The target was the GIY-YIG domain of UvrABC system protein C (UvrC) from Christiangramia forsetii, a nuclease of bacterial nucleotide excision repair. The binding site spread across the domain's N-terminal residues, several strands, and a neighboring helix and loops.

Target sequence: NSPGVYQYFDKNGKILYVGKAKNLKKRVTSYFNKNHDSHRIGVMVKKICEIKHIVVASETDALLLENNLIKKHQPRFNV

The starting design was a helical minibinder of 83 residues: PPDLSGLSPEERRAVIIERKRNAIERAVRAGDEAAVLRLLESLTPEQFGIIAPDLLDELFGSPDGRFLIRMLNEFLRRRKARQ

Folding the sequences together gives this model.
């Protein structure tokens, strides 16, 4: 499986969020600890109309691409 | 289903998310479009926002990952059509 980034877009084609794939996190801890962000997450999800993805050659490339897309677009739901 | 009665609300929430996440992964790996869409329809927005990135992380860059993305977009298209 290859690393990369995925992007959530709203109905007007504006980027809402950029995420990186192949970030190895512990699922149980993540589910348990995300309760305080649930409202913000719900608002974002209600706006998503399309998901796109970009496959890259390495985790380092995925990190760099994610960072560049965040800098370029300043998506509303990236912190 | 396993007994949830002894769990805190936070623990119960985590178990429910894990069960739904695993059911969706199984349906994706089986190529079962109807099951994937039915399971996605069962998610609250908050559950979707937690489960989709987790599955994308697990399946990214594979045929199952491409299938998942196609199914997520079909779900989103159907949701938009209802609005």
């Amino acid at each position: 499986n290859s690393p990369g980034v995925y992007q959530y877009f709203d109905k007007n084609g504006k980027i809402l969020y950029v995420g990186k794939a192949k970030n190895l996190k512990k699922r149980v801890t993540s589910y348990f600890n995300k309760n305080h962000d649930s409202h913000r997450i719900g608002v974002m999800v209600k706006k998503i109309c399309e998901i796109k993805h970009i496959v890259v050659a390495s985790e380092t490339d995925a990190l760099l691409l994610e960072n560049n897309l965040i800098k370029k677009h300043q998506p509303r739901f990236n912190v | 289903p396993p007994d949830l009665s002894g769990l805190s609300p936070e623990e119960r929430r985590a178990v429910i998310i894990e069960r739904k996440r695993n059911a969706i992964e199984r349906a994706v790996r089986a190529g079962d479009e109807a099951a994937v869409l039915r399971l996605l329809e069962s998610l609250t927005p908050e559950q979707f926002g937690i489960i989709a990135p987790d599955l994308l992380d697990e399946l990214f860059g594979s045929p199952d990952g491409r299938f998942l993305i196609r199914m997520l977009n079909e779900f989103l298209r159907r949701r938009k059509a209802r609005q």

The binder's first helix lay against target Y31 and F32, its third reached from target V45 to Y6, and its fourth covered target I51 and H53. From the loop between those last two helices, binder F60 nestled among the target's strands. All structures and binding changes described here were computed, not observed in an experiment. Each step mutated the best design so far, called the parent, and mutations always refer to the binder.

## Step 1: E18A, D57E, S62T

E18, in helix 1, hydrogen-bonded to target Y31, and D57, in helix 3, to the backbone of target K22. Loop residue S62 grazed target N1. According to the prediction, the triple mutant bound about as well as the parent, which was retained. A18 still touched Y31 but lost the hydrogen bond, E57 traded its backbone bond for a salt bridge to target K26, and T62 rested against N1. Gains and losses may have canceled.

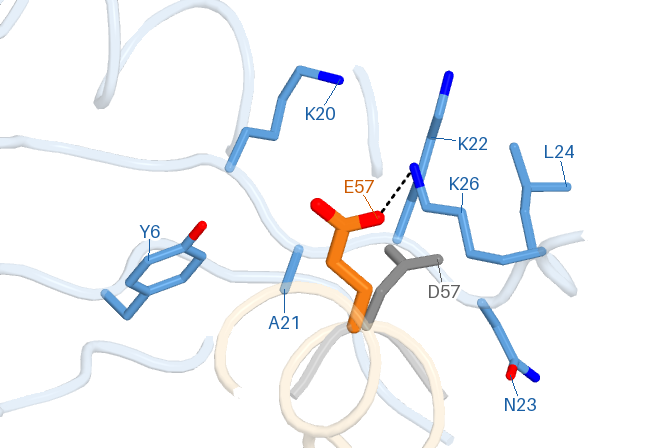
D57E near target K22 and K26, with the old side chain gray, the new one orange and target residues blue. The close-ups each come from a single predicted structure, whose polar contacts are dashed; only those that persist from model to model count as bonds in the text.

## Step 2: E11M

E11, in helix 1, lay against target F32. Put simply, E11M made the binder stick less tightly in the model, and it was discarded. Methionine touched the same ring and found no additional partner. A nonpolar side chain might seem a natural match for phenylalanine, and the contacts did not clearly explain the loss.

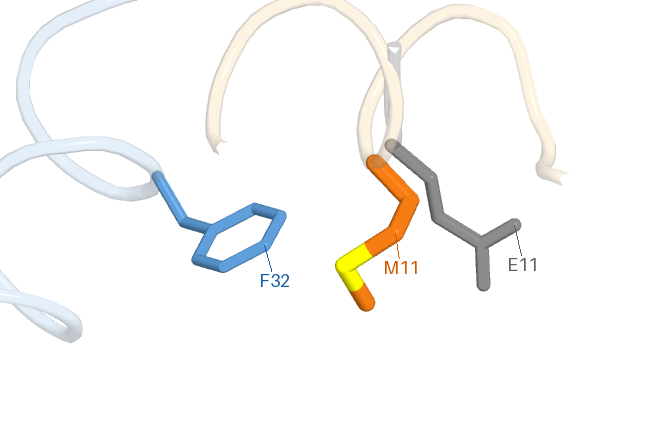
E11M beside target F32.

## Step 3: E18A, P45D, D57E

P45, early in helix 3, contacted target G42, V45 and K46, while E18 and D57 hydrogen-bonded to target Y31 and K22. The combination seemed to hurt predicted binding and was dropped. D45 formed a salt bridge with K46 and E57 with target K26, but A18 scarcely reached Y31. Exposed charge pairs compete with water, so these may have repaid little of what was lost.

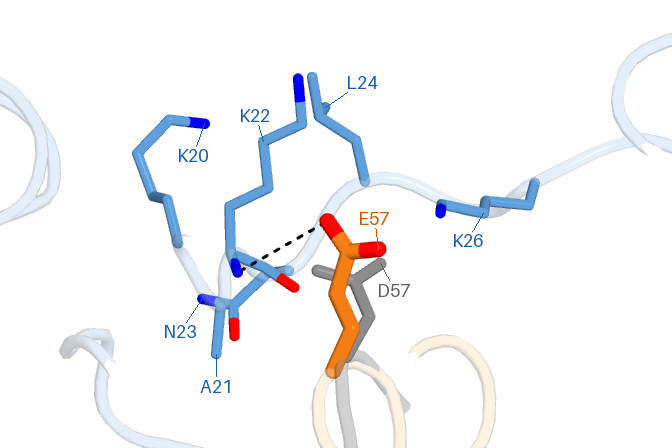
D57E with target A21, K22 and K26.

## Step 4: D57E, S62T, K80A

D57 bonded to the backbone of target K22, whereas S62 and the helix 4 residue K80 only brushed target N1 and C49, respectively. Introducing these mutations left the computed affinity essentially unchanged, so the parent stayed. E57 leaned on target A21 without the backbone bond, T62 met N1, and A80 had no lasting contact. One modest set of interactions had apparently replaced another.

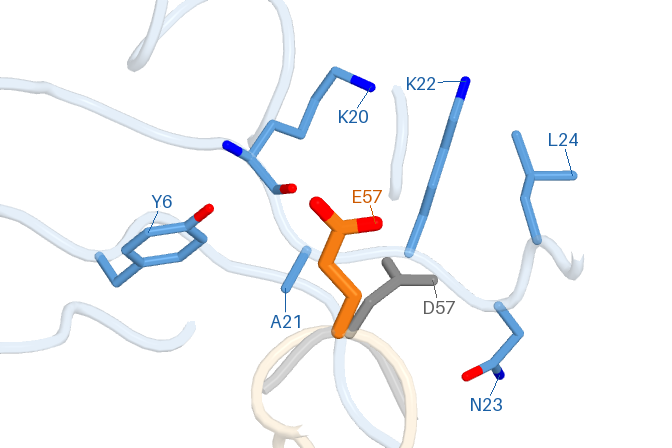
D57E near target Y6, A21 and K22.

## Step 5: P53A, L56I, S62T

In helix 3, P53 skimmed target Y6 and Y8, and L56 rested on Y6. S62 lay at the edge of target N1. The model's reading was a probable gain in affinity, and this variant became the parent. All three new residues kept much the same contacts, leaving the cause unclear. Alanine restores the backbone NH that proline lacks and may have steadied the helix, or isoleucine may have fitted Y6 better, but neither was tested alone.

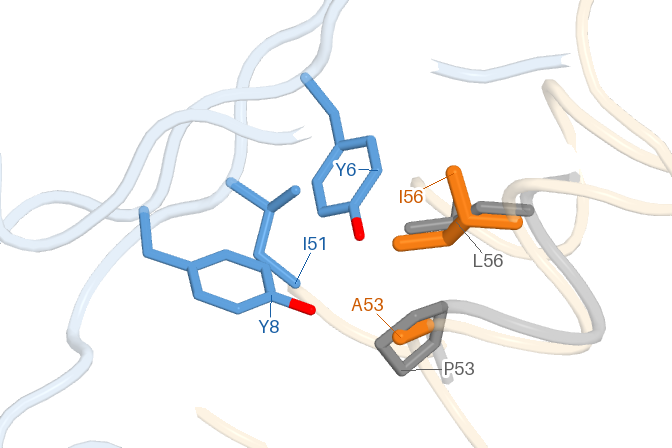
L56I and P53A with target Y6, Y8 and I51.

## Step 6: D57E

In the new parent, D57 touched target A21 and K22 and hydrogen-bonded to the backbones of target K22 and N23. According to the prediction, the D57E variant bound better than the parent, and it was carried forward. Glutamate, one methylene longer, lay against target Y6 and A21 and hydrogen-bonded to Y6. Nearby, binder F60 gained contact with Y6 and a backbone hydrogen bond to target S2. E57 had not engaged Y6 in earlier combinations, so its benefit may have depended on the changes from step 5.

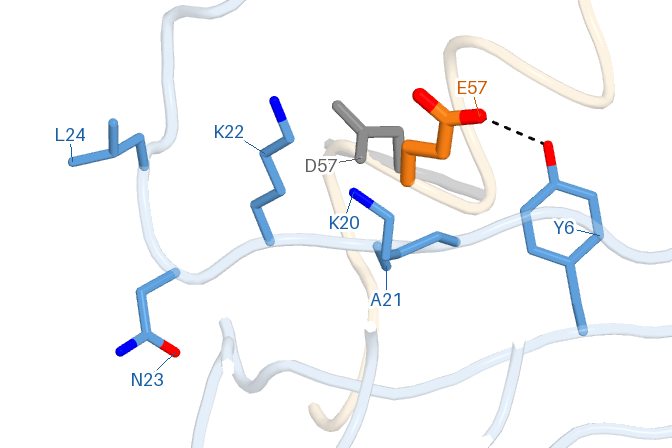
D57E among target Y6, A21, K22 and N23.

## Step 7: G61T

G61, next to F60 in the loop, made only glancing contact with target S2 and V55. In short, G61T was predicted to make the binder stick far less tightly, and it was rejected. Threonine added hydrogen bonds to target N1 and S2, while binder E58 lost its backbone bond to N1. Glycine permits backbone angles and close approaches that a beta-branched residue resists, so strain in the loop plausibly outweighed the new bonds.

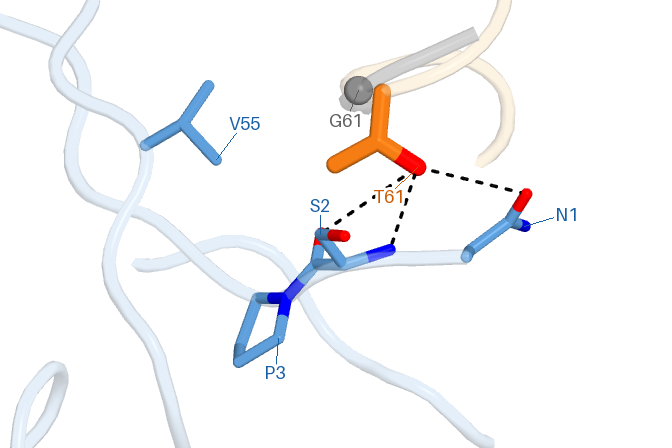
G61T with target N1, S2, P3 and V55.

## Step 8: E18A, R38A, P45D

E18 lay against target Y31 and P45 against target G42, V45 and K46. R38, in helix 2, had no persistent target partner. This set appeared to weaken binding in the model and was not kept. A18 still touched Y31 and D45 paired with K46, but binder E46 and N73 lost packing against target G42 and I51. No single mutation could be blamed.

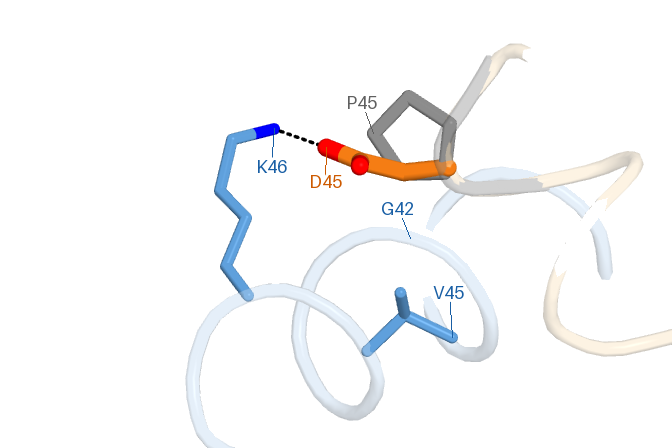
P45D against target G42, V45 and K46.

## Step 9: V15A, P45D, K80A

V15, in helix 1, made no regular target contact, P45 sat on the target helix bearing K46, and K80 grazed target C49. Introducing the three mutations left predicted affinity about where it was, and the parent remained. D45 again formed its salt bridge to K46, and neither alanine engaged the target. The charge pair seemed to offer little in this setting.

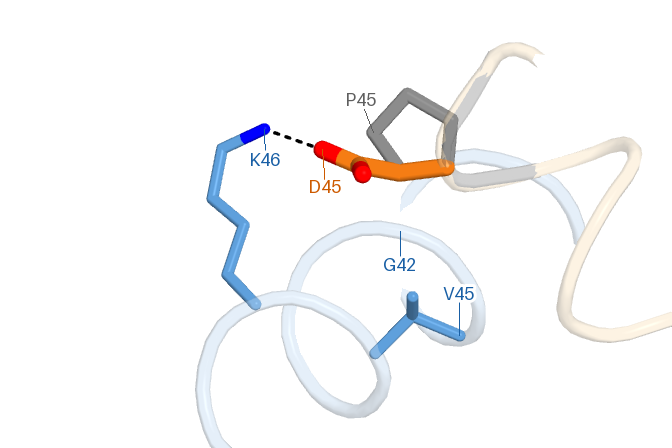
P45D beside target K46, with G42 and V45 also drawn.

## Step 10: A53E, E57Q, T62S

A53 lightly touched target Y6 and Y8, E57 both packed against and hydrogen-bonded to Y6, and T62 brushed target N1. The calculation pointed to a probable loss in affinity, so the variant was set aside. E53 bonded to Y6 and formed a salt bridge with target K34. Q57 kept a hydrogen bond to Y6 and added one to target R27, but both it and binder F60 stopped packing against the tyrosine. Extra polar bonds may have been a poor substitute for a close fit around that ring.

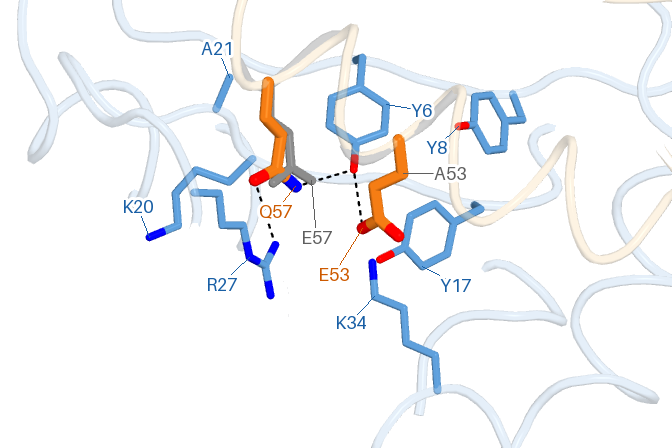
E57Q and A53E with target Y6, A21, R27 and K34.

## Step 11: E18A, N22D, P45D

E18 contacted target Y31, P45 contacted target G42, V45 and K46, and N22, in helix 1, had no stable partner on the target. According to the prediction, this variant bound far worse than the parent, and it was dropped. A18 and D45 behaved as in step 8, D22 stayed off the interface, and binder F60 lost its contact with target Y6. Aspartate might have destabilized helix 1, but the contacts did not account for so large a loss.

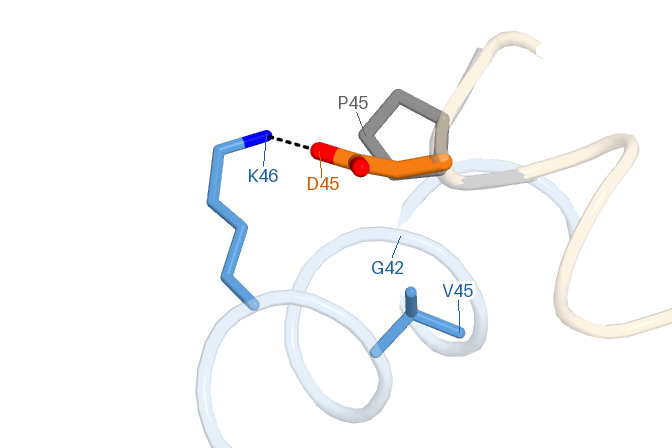
P45D with target G42, V45 and K46.

## Step 12: V15A, V36T, P45D

Neither V15 nor the helix 2 residue V36 consistently touched the target, while P45 occupied its usual place on the target helix. Put simply, these mutations made the modelled binder stick slightly more tightly, and the variant became the parent. D45 kept contact with target G42 and V45 and paired with K46, while A15 and T36 remained off the interface. That salt bridge had also appeared in neutral and poorer variants, so it could not explain the small gain by itself.

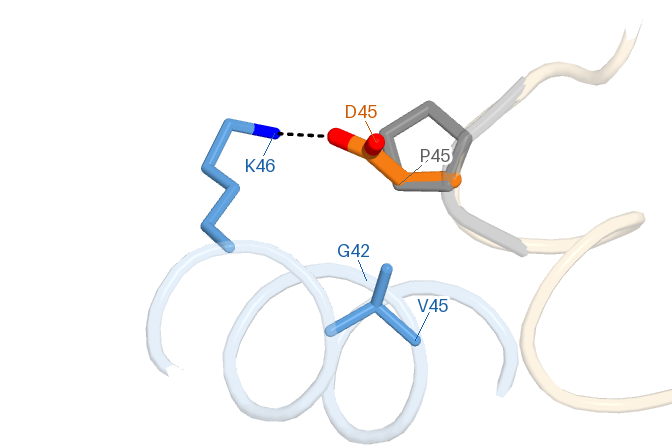
P45D alongside target G42, V45 and K46.

## Step 13: E46Y, G49L, R79Q

In helix 3, E46 touched target S38 and G49 just reached target I41 and V45. R79, in helix 4, hydrogen-bonded to the backbones of target V45 and I48. The changes seemed to hurt predicted binding severely and were rejected. Y46 met I41, L49 pressed against target Y8, V28, F32, I41 and M44, and Q79 lost hold of the target. The binder shifted, breaking contacts from its I56 and E57 to target Y6. Leucine may have acted as a wedge, while glutamine was probably too short to replace arginine.

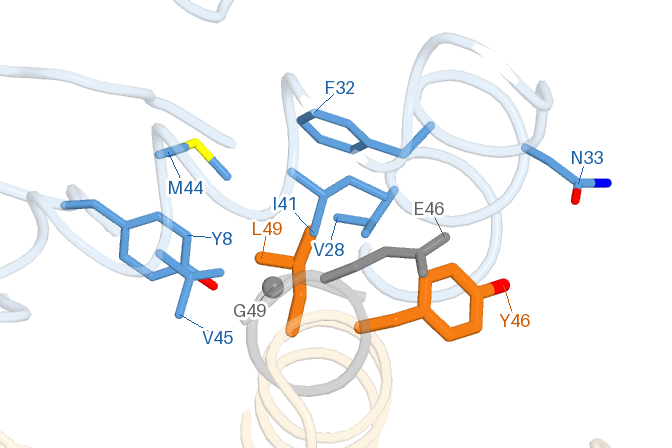
G49L and E46Y among target Y8, V28, F32, I41 and M44.

## Step 14: E18L, F60V, I69S

E18 now only skimmed target V28. F60 was surrounded by target P3, G4, V5, Y6, A21, H53, I54 and V55, and I69, in helix 4, lay on H53. Introducing these mutations sharply decreased the computed affinity, and the parent was kept. L18 reached target Y31 and S69 hydrogen-bonded to H53, but V60 retained only A21 and H53. Valine cannot fill the space of an aromatic ring, making F60V the likeliest cause, although it was not isolated.

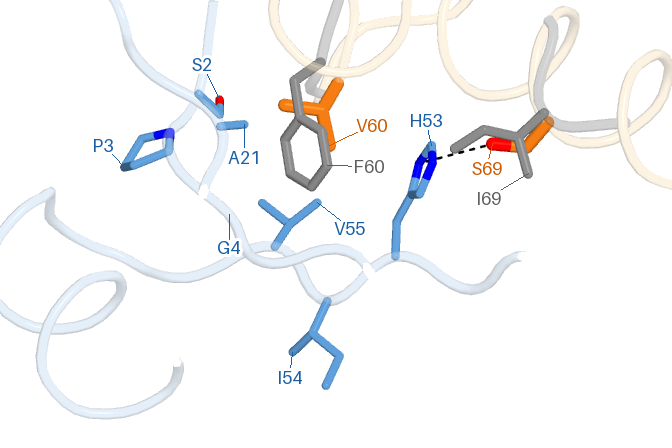
F60V and I69S with target P3, G4, A21, H53 and V55.

## Step 15: R13Q, G61T, L72W

R13, in helix 1, rested on target N35, G61 grazed target S2 and V55, and L72, in helix 4, covered target I51. The model's verdict was probably a large loss in affinity, and the variant was discarded. Q13 and W72 kept the same partners, while T61 pressed on S2 and V55 and hydrogen-bonded to S2. Given step 7, threonine in the loop was the leading suspect, though the other mutations may have contributed.

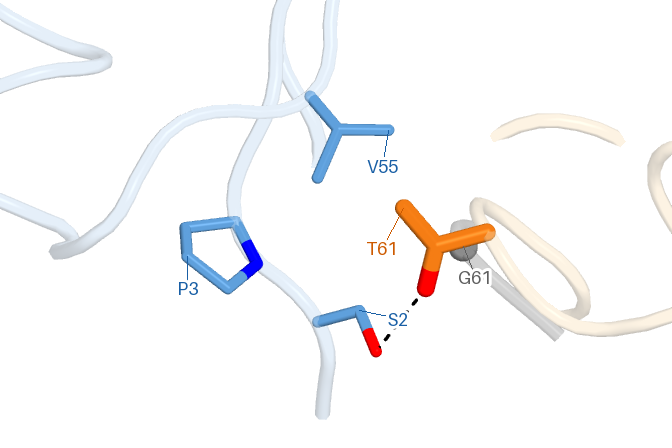
G61T near target S2, P3 and V55.

## Step 16: R13Q

Here R13, lying against target N35, was mutated alone. According to the prediction, the R13Q variant bound slightly worse than the parent, and it was not adopted. The shorter glutamine hardly reached N35, suggesting a modest benefit from arginine's length. So small an effect also implied that G61T, L72W or both drove most of the loss in step 15.

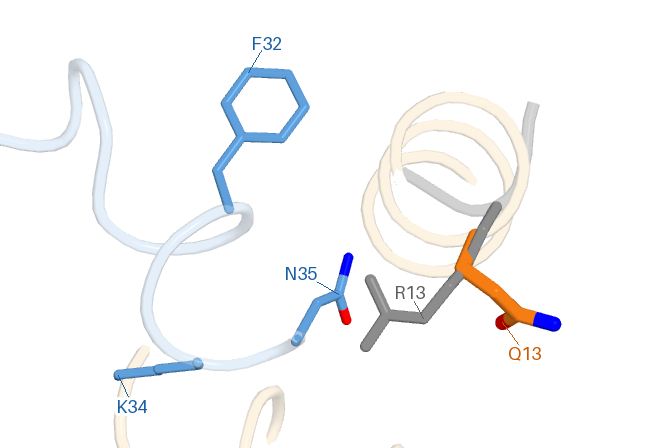
R13Q with target F32, K34 and N35.

## Step 17: D45P, I56L, E57N

D45 paired with target K46, I56 touched target Y6, and E57 hydrogen-bonded to Y6 while lying against it and target K20 and A21. The set seemed neutral for predicted binding, so the parent stood. P45 gave up the salt bridge but kept its packing, and L56 reached both Y6 and target Y8. N57 left Y6 to bond with the backbone of target K22, N23 and L24. These alternative contacts may have compensated for those lost.

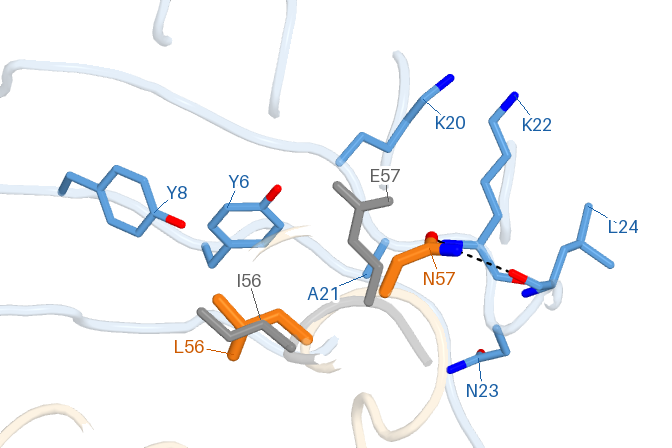
E57N and I56L with target Y6, Y8, K22, N23 and L24.

## What the predictions favored

The best design came from step 12 and carried V15A, V36T, P45D, P53A, L56I, D57E and S62T: PPDLSGLSPEERRAAIIERKRNAIERAVRAGDEAATLRLLESLTDEQFGIIAADLIEELFGTPDGRFLIRMLNEFLRRRKARQ

It was predicted to bind far better than the starting design, with a confidently modelled interface.

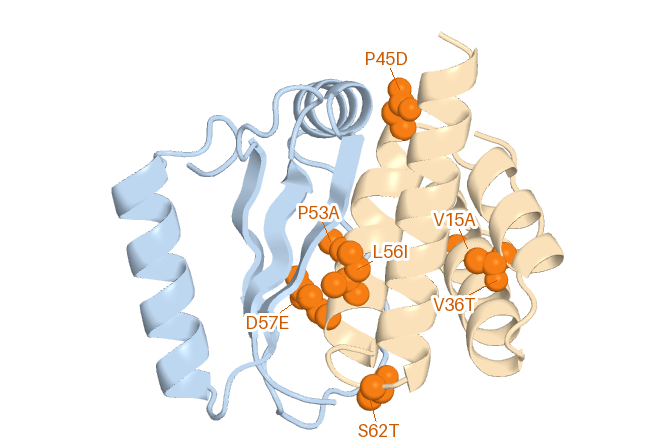
The final complex, with the target pale blue, the binder pale orange and side chains that differ from the start as orange spheres.

The predictions favored a large aromatic residue at binder position 60, among the target's strands, with glycine beside it at 61. Around target Y6, they favored a small residue at binder position 53, an aliphatic one at 56 and a hydrogen-bonding one at 57. Glutamate there gave the only gain traced to a single mutation, although asparagine was tolerated in combination.

In helix 4, the best design retained nonpolar I69, L72 and L76 along target H53, I51 and I48, with binder N73 and R79 bonding to the target backbone, though none was tested alone. Binder position 45 accepted proline or aspartate, while helix 1 preferred glutamate to methionine at 11 and, slightly, arginine to glutamine at 13.

The predictions argued most directly against threonine at binder position 61. With less certainty, because the mutations came in groups, they also discouraged shrinking F60, adding bulk at 49 or shortening R79. New hydrogen bonds and salt bridges often appeared in poorer variants, so preserving the fit around binder F60 and target Y6 seemed a better guide than adding polar contacts.